Engineer: The target is a CdiI immunity protein domain-containing protein from the Rhizobium/Agrobacterium group.

Target sequence: MPEMDFNTWKNLPPVEDIAYRLRFATALAQSQDWNDYTARFIAANDDDGQMIKAARELFGDLETEERPILAAMLHAADFSGIADELSENMTWWRFSRIGGENATAVALAILRQRR

Starting minibinder sequence: SKKALAKQIWKIIQRIVKLWGTKRRIRHKKKKGKASAADLALEARSEARIDVLKDELLAVVIEYHAQ

The two are predicted to dock like this:
């Protein structure tokens, strides 16, 4: 496992799936690093908060194990207040037996390339 | 084992998320001018603890993927 960087993160299947469902897949694919990802997410939200509205709706439709990934994506996109709000009622311990791509997707977004 | 490491990853994540909540509550108090000296000390400790937990998270994630 040589790299735990942004490019690894943006290509994880659960991240791609959520980006697709937010109509953000093209912007995510074009993002070069975490700062570029954040700038593109903010730009997509600039009109009337449409990205945040879509994210709130999607959160309700997501399976329980998918919800932490969206919350982590929002936190990484500089919407930590929204991410904290959505995360407040999550039972994070329930995911202890779920590993692989979901755990990685959340972890890398929290780390945001700890360098 | 990978299963034990995944459990560890989610446990660390849970701890970080709880500390984010603590910092957010103190930030709201600061905006209202109601943050005590104890609140400010807790915020600083929470921030330091998050940094330690992030180092641990990275280490466990690397180990998970080395398995």

Analyst: All structures and binding outcomes here are model predictions, so experiments might show something different.

Engineer: Does the binder mutation set p.Trp10Phe/p.Ile16Phe/p.Val61Trp strengthen or weaken the complex with the target?

Analyst: It weakens the predicted complex greatly. In the starting binder, Trp10 on helix 1 nestles among target residues including Pro68, Trp92 and Phe95, and hydrogen-bonds to the backbone of Phe95 and Ile98. Binder Ile16 and Val61 meet target Ile110 and Met4, respectively. The variant has no reliable bound arrangement. Phenylalanine lacks tryptophan's ring NH and the other mutations add bulk, but their effects cannot be separated.

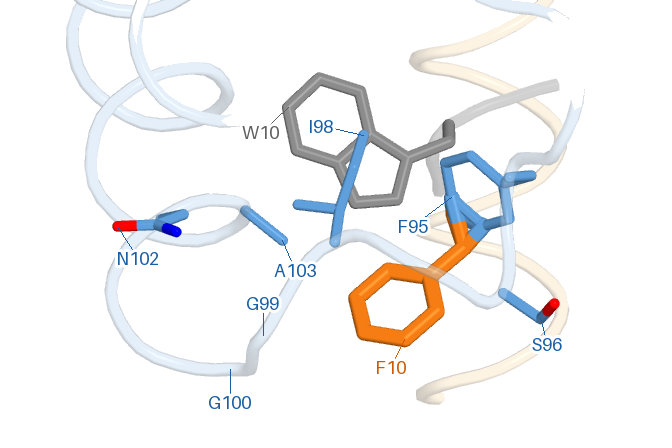
Binder p.Trp10Phe, with the old side chain gray, the new one orange and target residues, including Phe95, Ile98 and Ala103, blue. Throughout, dashed lines are the polar contacts of just the one model drawn; some don't hold up in repeat predictions, and the text doesn't count them.

Engineer: True or false: compared with the parent sequence, still the starting design, p.Trp20Leu changes binding very little.

Analyst: False; predicted binding deteriorates. Trp20 on binder helix 1 rests against target His75 and Ile110, whereas the smaller leucine only grazes His75 and Asp84. Binder Trp10 also loses its hydrogen bond to target Ile98, so the cost may arise partly away from the mutation.

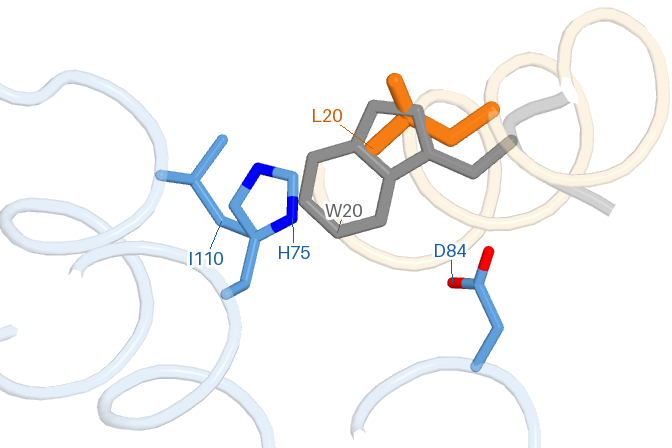
Binder p.Trp20Leu beside target His75, Asp84 and Ile110.

Engineer: How would you characterise the impact of p.Trp10Glu/p.Trp20Tyr/p.His65Gln on the bound state?

Analyst: The modelled bound state is severely destabilised. Besides both tryptophans, this trial replaces His65 on binder helix 2, which touches target Met1 and Met4 and hydrogen-bonds to Thr104. The variant cannot be placed with confidence, and no single mutation can take the blame.

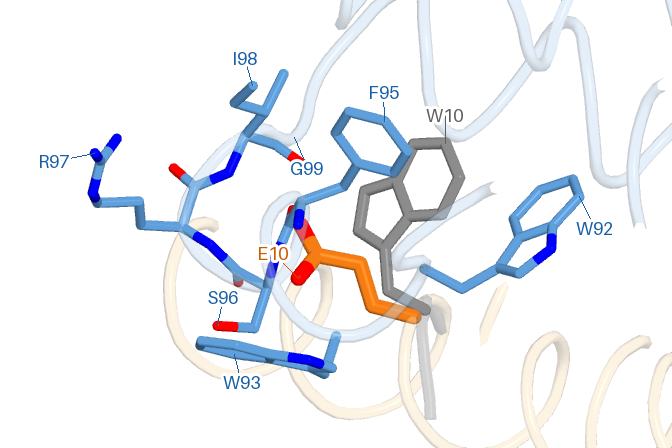
Binder p.Trp10Glu, overlaid on the parent's pose, near target Trp92, Phe95 and Ile98.

Engineer: Is the p.Gln14Asp variant a stronger binder than the parent sequence?

Analyst: Yes, it is predicted to be stronger, and it becomes the parent sequence. On binder helix 1, aspartate keeps glutamine's contacts with target Trp92 and Trp93 and adds a hydrogen bond to the Trp92 backbone. Its short side chain may be well placed to accept that bond, although packing also shifts at binder Arg24 and Val61.

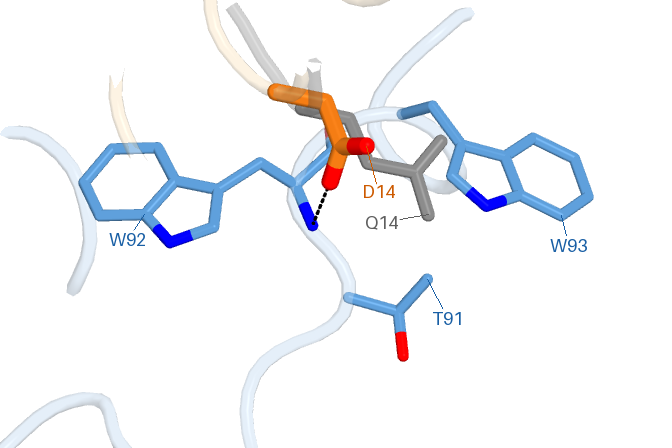
Binder p.Gln14Asp with target Thr91, Trp92 and Trp93.

Engineer: Could p.Ile9Met boost the binder's affinity for the target?

Analyst: No, binding is expected to stay level, so Ile9 remains. This helix 1 residue only brushes target Ala103 and Ala107. The longer methionine settles against Ala103, but binder Arg24 and Leu57 lose some packing, which may offset any benefit.

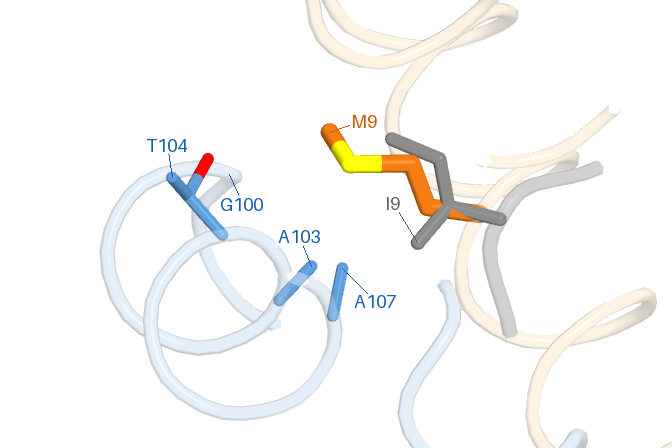
Binder p.Ile9Met near target Ala103, Thr104 and Ala107.

Engineer: With Asp14 now in place, does p.Trp20Leu make the binder hold the target less or more tightly?

Analyst: About equally tightly in the prediction, and the parent sequence stays. Leucine again gives up tryptophan's packing against target His75 and Ile110, merely skimming His75. This time binder Trp10 keeps its hydrogen bond to target Ile98, which may explain why the same mutation is better tolerated.

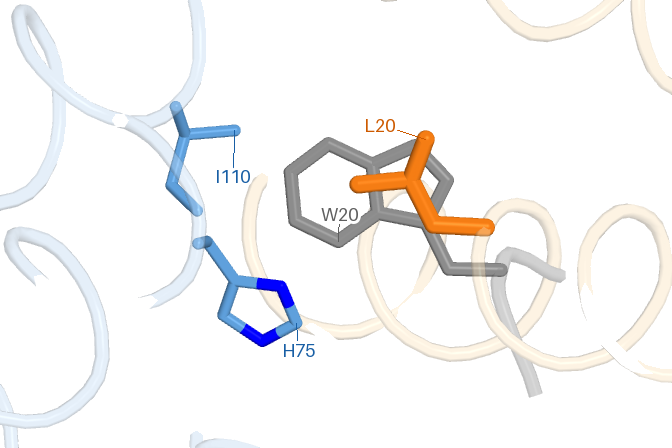
Binder p.Trp20Leu with target His75 and Ile110.

Engineer: Does p.His65Gln alone strengthen or weaken the complex?

Analyst: It weakens the computed complex sharply. Binder His65 lies against target Met1, Met4 and Thr104 and hydrogen-bonds to the threonine. Glutamine retains only a glancing contact with Thr104. It can form hydrogen bonds in principle, but its flexible chain apparently cannot reproduce the fit of the ring.

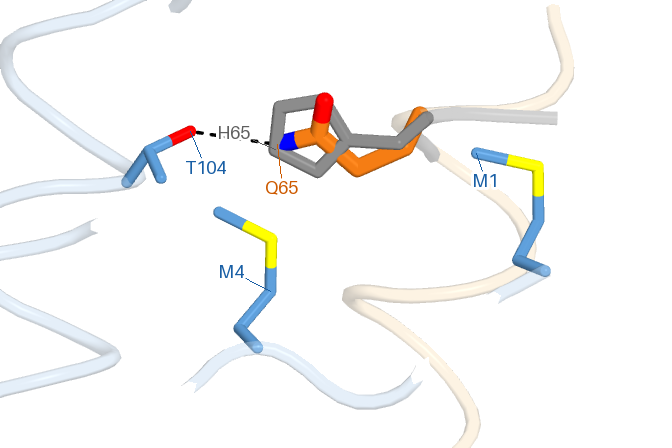
Binder p.His65Gln beside target Met1, Met4 and Thr104.

Engineer: True or false: compared with the parent sequence, p.Ile13Val changes binding very little.

Analyst: False; predicted binding improves, and the mutation is carried forward. Ile13 on binder helix 1 meets a hydrophobic patch of target Trp92, Val106, Ala107 and Ile110. Valine, one carbon smaller, keeps all but Ala107. It may fit more comfortably, though the contacts alone do not explain the gain.

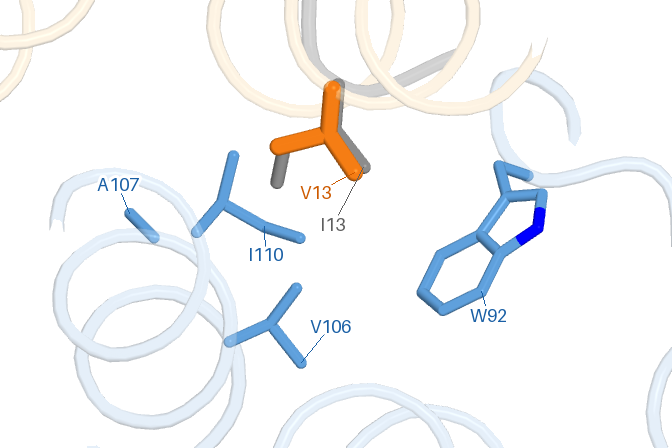
Binder p.Ile13Val among target Trp92, Val106, Ala107 and Ile110.

Engineer: What is the impact of p.Gly21Gln/p.Leu57Phe/p.Val61Glu on the bound state?

Analyst: It is heavily destabilised in the model, with no dependable placement of the binder. In the parent sequence, Gly21 is just in reach of target Asp84. On helix 2, Leu57 contacts target Ala107, Ile110 and Leu111, and Val61 contacts target Met4. Extra bulk and charge could disrupt that hydrophobic face, but this trial isolates neither.

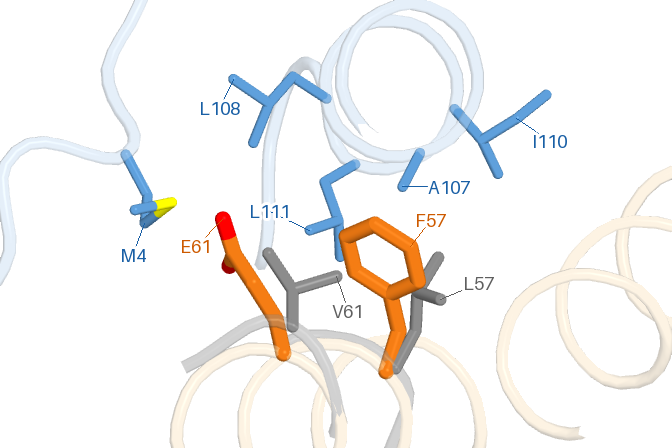
Binder p.Leu57Phe/p.Val61Glu, overlaid on the parent's pose, near target Met4, Ala107, Ile110 and Leu111.

Engineer: Is the p.Leu57Val variant a stronger binder than the parent sequence?

Analyst: No, it is predicted to be far weaker. Valine keeps the contact with target Leu111 but loses Ala107 and Ile110, and a new contact between binder Ile9 and target Ala103 does not compensate. Both side chains are hydrophobic, so leucine's reach and shape probably matter, perhaps along with its greater preference for helices.

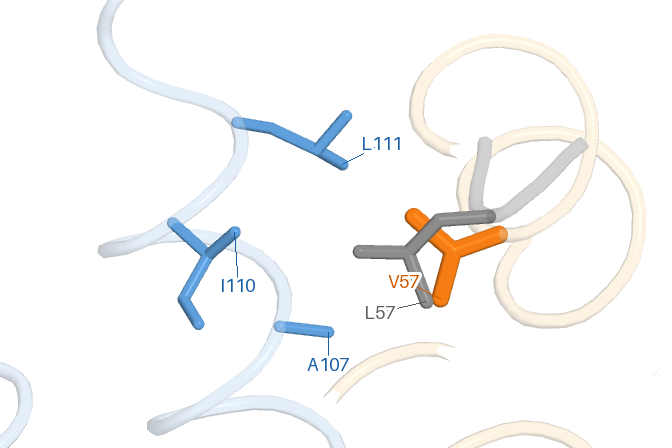
Binder p.Leu57Val with target Ala107, Ile110 and Leu111.

Engineer: Does the p.Ile12Leu/p.Trp20Leu/p.Ile62Glu variant bind less or more tightly than the parent sequence?

Analyst: More tightly, by prediction, and all three mutations join the parent sequence. Binder position 12 has no lasting target contact before or after, and Leu20 again trades tryptophan's packing for a light touch on target His75. On helix 2, Ile62 hardly reaches target Pro2 and Met4, whereas Glu62 lies against Met1. Target Arg114 also gains packing from binder Lys54 and a salt bridge with binder Asp55, while some hydrophobic contacts elsewhere are lost. The credit belongs to the combination.

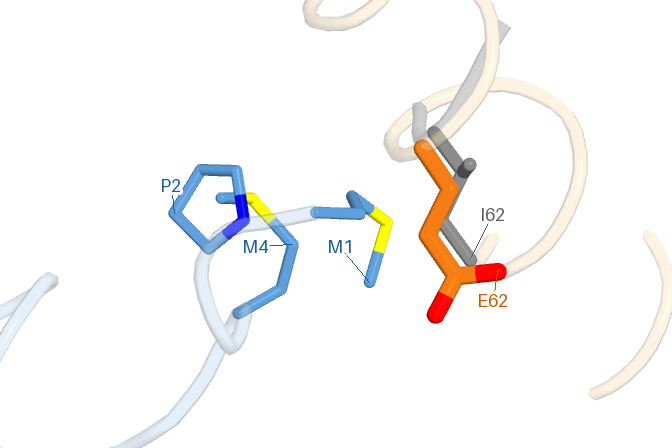
Binder p.Ile62Glu near target Met1, Pro2 and Met4.

Engineer: Could p.Arg24Lys boost affinity for the target?

Analyst: No, it is expected to reduce binding greatly. Arg24 on binder helix 1 lies along target Ser80, Gly81 and Asp84, forming a salt bridge with Asp84. Lysine still touches Ser80 but turns to target Asp78 for a salt bridge and a backbone hydrogen bond. Positive charge alone seems insufficient; arginine's length and broad guanidinium group probably suit the Asp84 site.

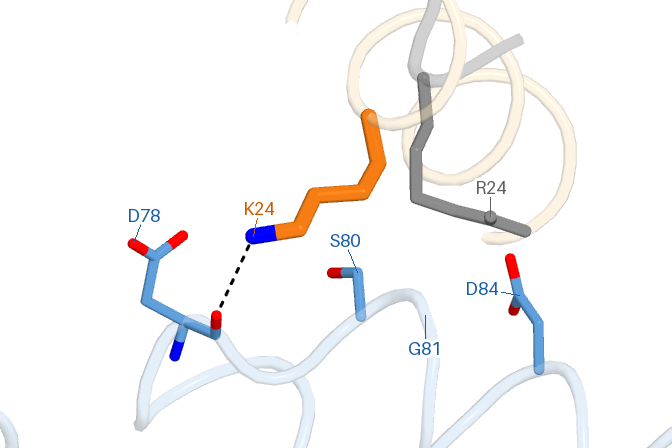
Binder p.Arg24Lys with target Asp78, Ser80, Gly81 and Asp84.

Engineer: Does p.Trp10Glu on its own strengthen or weaken the complex?

Analyst: It weakens the predicted complex drastically, leaving no trustworthy bound arrangement. Binder Trp10 is surrounded by target Pro68, Trp92, Trp93, Phe95, Ser96, Ile98, Ala103 and Val106, and hydrogen-bonds to the target backbone. Glutamate would put a charge in this largely nonpolar pocket while removing both the ring and its hydrogen-bond donor, a plausible reason for the loss.

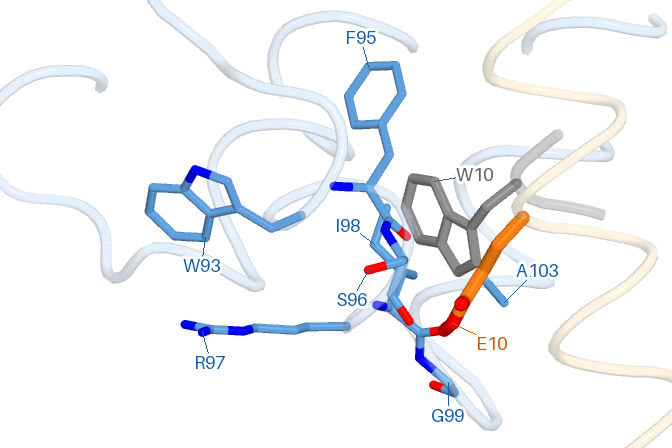
Binder p.Trp10Glu near target Trp93, Phe95, Ile98 and Ala103.

Engineer: True or false: p.Leu20Glu/p.Glu62Asp/p.Tyr64Phe changes binding very little.

Analyst: False; computed binding deteriorates greatly. Binder Glu20 loses leucine's faint contact with target His75, and the shorter Asp62 no longer reaches target Met1. Near the end of helix 2, Phe64 still rests on target Gly100 but lacks tyrosine's hydroxyl and loses the hydrogen bond to that backbone. Any of these could contribute.

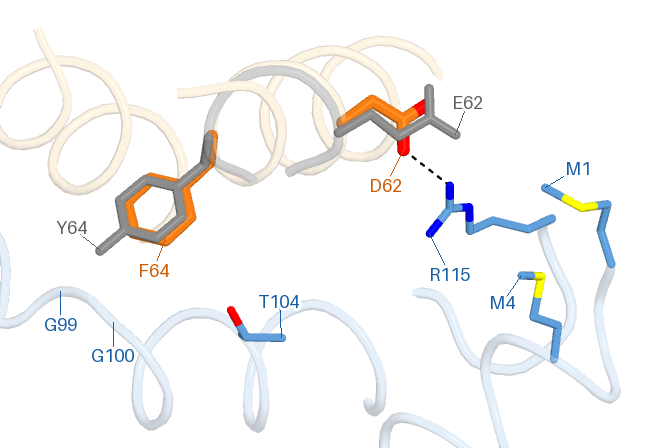
Binder p.Glu62Asp/p.Tyr64Phe with target Met1, Met4, Gly99 and Gly100.

Engineer: How does p.His65Tyr affect the bound state?

Analyst: The modelled bound state is destabilised. Tyrosine preserves histidine's packing against target Met4 and Thr104 and the hydrogen bond to Thr104, but binder Glu62 loses target Met1. The larger ring may shift this end of the helix, though its own contacts do not explain the decline.

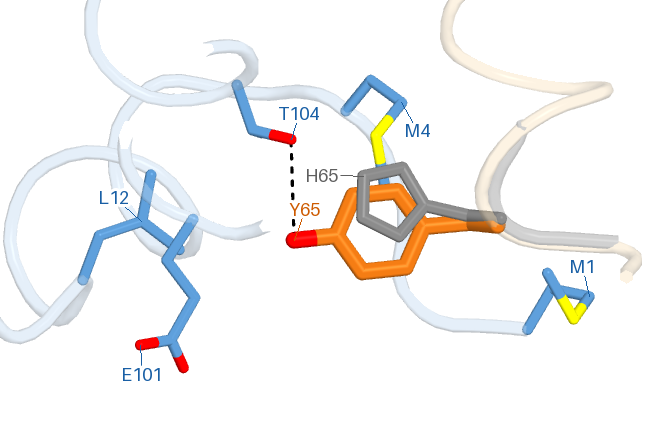
Binder p.His65Tyr beside target Met1, Met4 and Thr104.

Engineer: Is the p.Ala6Asp variant a stronger binder than the parent sequence?

Analyst: No, it is predicted to be weaker. Ala6 on binder helix 1 skims the target loop at Ser96, Ile98 and Gly99. Aspartate makes firmer contact with Gly99, and binder Ile9 and Val13 gain packing too. Partly shielding a charge from water without a hydrogen-bond partner may cost more than these contacts return.

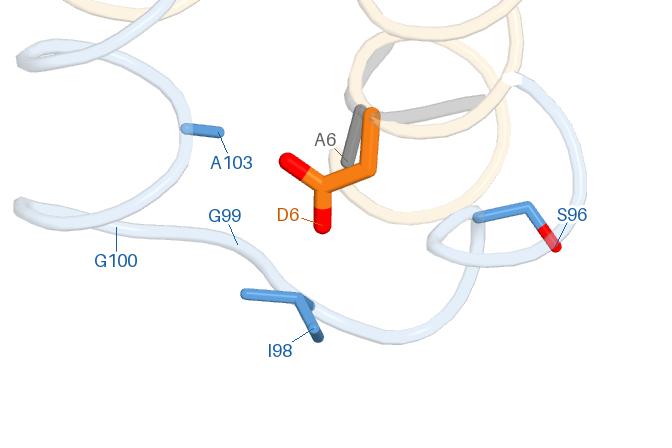
Binder p.Ala6Asp near target Ser96, Ile98 and Gly99.

Engineer: Does the p.Gly21Ala variant bind less or more tightly than the parent sequence?

Analyst: About equally tightly in the model, so Gly21 stays. Both residues only graze target Asp84, suggesting that the added methyl group has little to engage. Binder Tyr64 picks up a contact with target Gly99, without evident benefit.

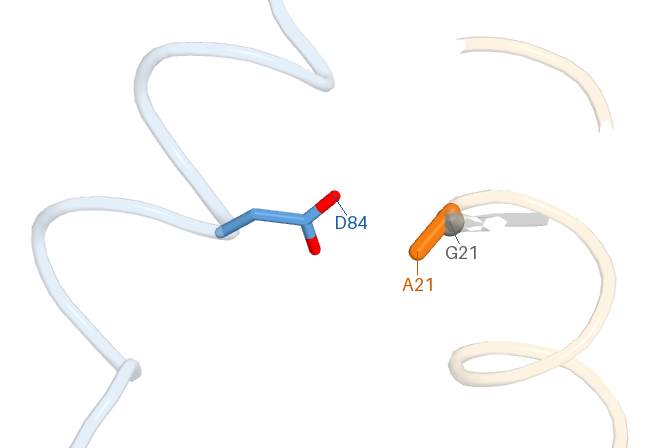
Binder p.Gly21Ala beside target Asp84.

Engineer: Could p.Asp14Phe/p.Ile16His/p.His65Gln boost affinity for the target?

Analyst: No, binding is expected to fall steeply, and no credible bound arrangement emerges. The mutations replace binder Asp14 beside target Trp92 and Trp93, put a more polar residue against target Ile110, and remove the histidine that bonds to target Thr104. Since p.His65Gln alone is very damaging in an earlier parent sequence, it probably contributes; the effects of the other two are unresolved.

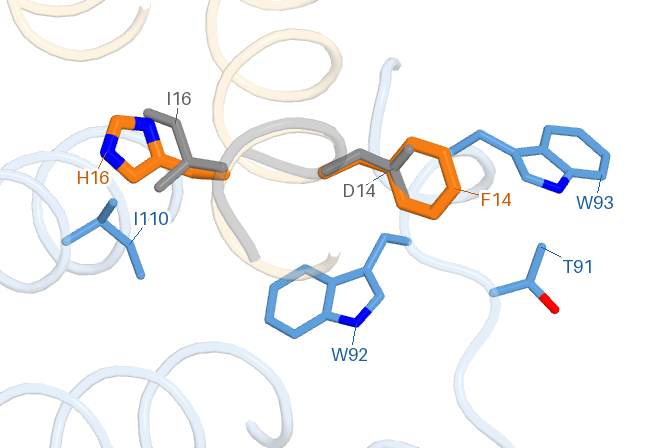
Binder p.Asp14Phe/p.Ile16His with target Trp92, Trp93 and Ile110.

Engineer: Which design is best overall?

Analyst: The one carrying p.Ile12Leu/p.Ile13Val/p.Gln14Asp/p.Trp20Leu/p.Ile62Glu. It is predicted to bind far better than the starting design, with a confidently modelled interface.

Final sequence: SKKALAKQIWKLVDRIVKLLGTKRRIRHKKKKGKASAADLALEARSEARIDVLKDELLAVVEEYHAQ

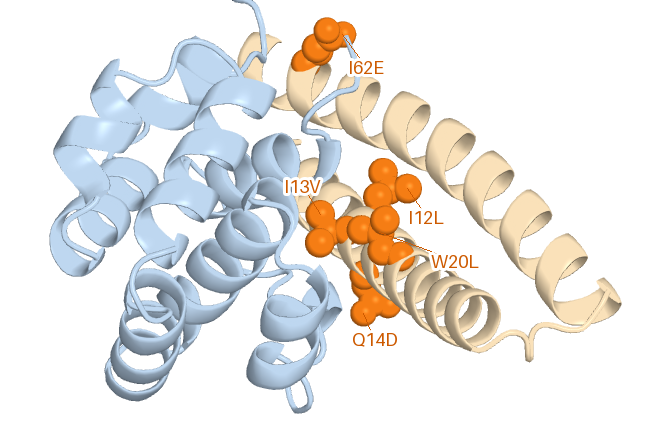
The whole final complex, with the target pale blue, the binder pale orange and side chains that differ from the start as orange spheres.

Engineer: What does this target want from a binder?

Analyst: The predictions favor four binder anchors, each supported by single mutations. On helix 1, Trp10 fills the pocket around target Trp92 and Phe95 and bonds to its backbone, while Arg24 pairs with target Asp84. On helix 2, Leu57 reaches target Ala107 and Leu111, and His65 offers a compact, hydrogen-bonding ring to target Thr104 beside Met4.

Next to target Trp92, they favor a small hydrophobic valine at binder position 13 and aspartate at 14, although the aspartate's backbone hydrogen bond is absent from the final model. Binder Asp55, Glu62 and Tyr64 engage target Arg114, Met1 and Gly100, respectively, but their individual worth is untested. Binder position 9 tolerates methionine and 21 tolerates alanine, while leucine at 20 depends on the surrounding sequence.

The predictions argue against acidic residues at binder positions 6 and 10, and against seemingly mild swaps at the anchors: lysine at 24, valine at 57, and glutamine or tyrosine at 65. At those sites, reach and shape appear to matter as well as chemical class.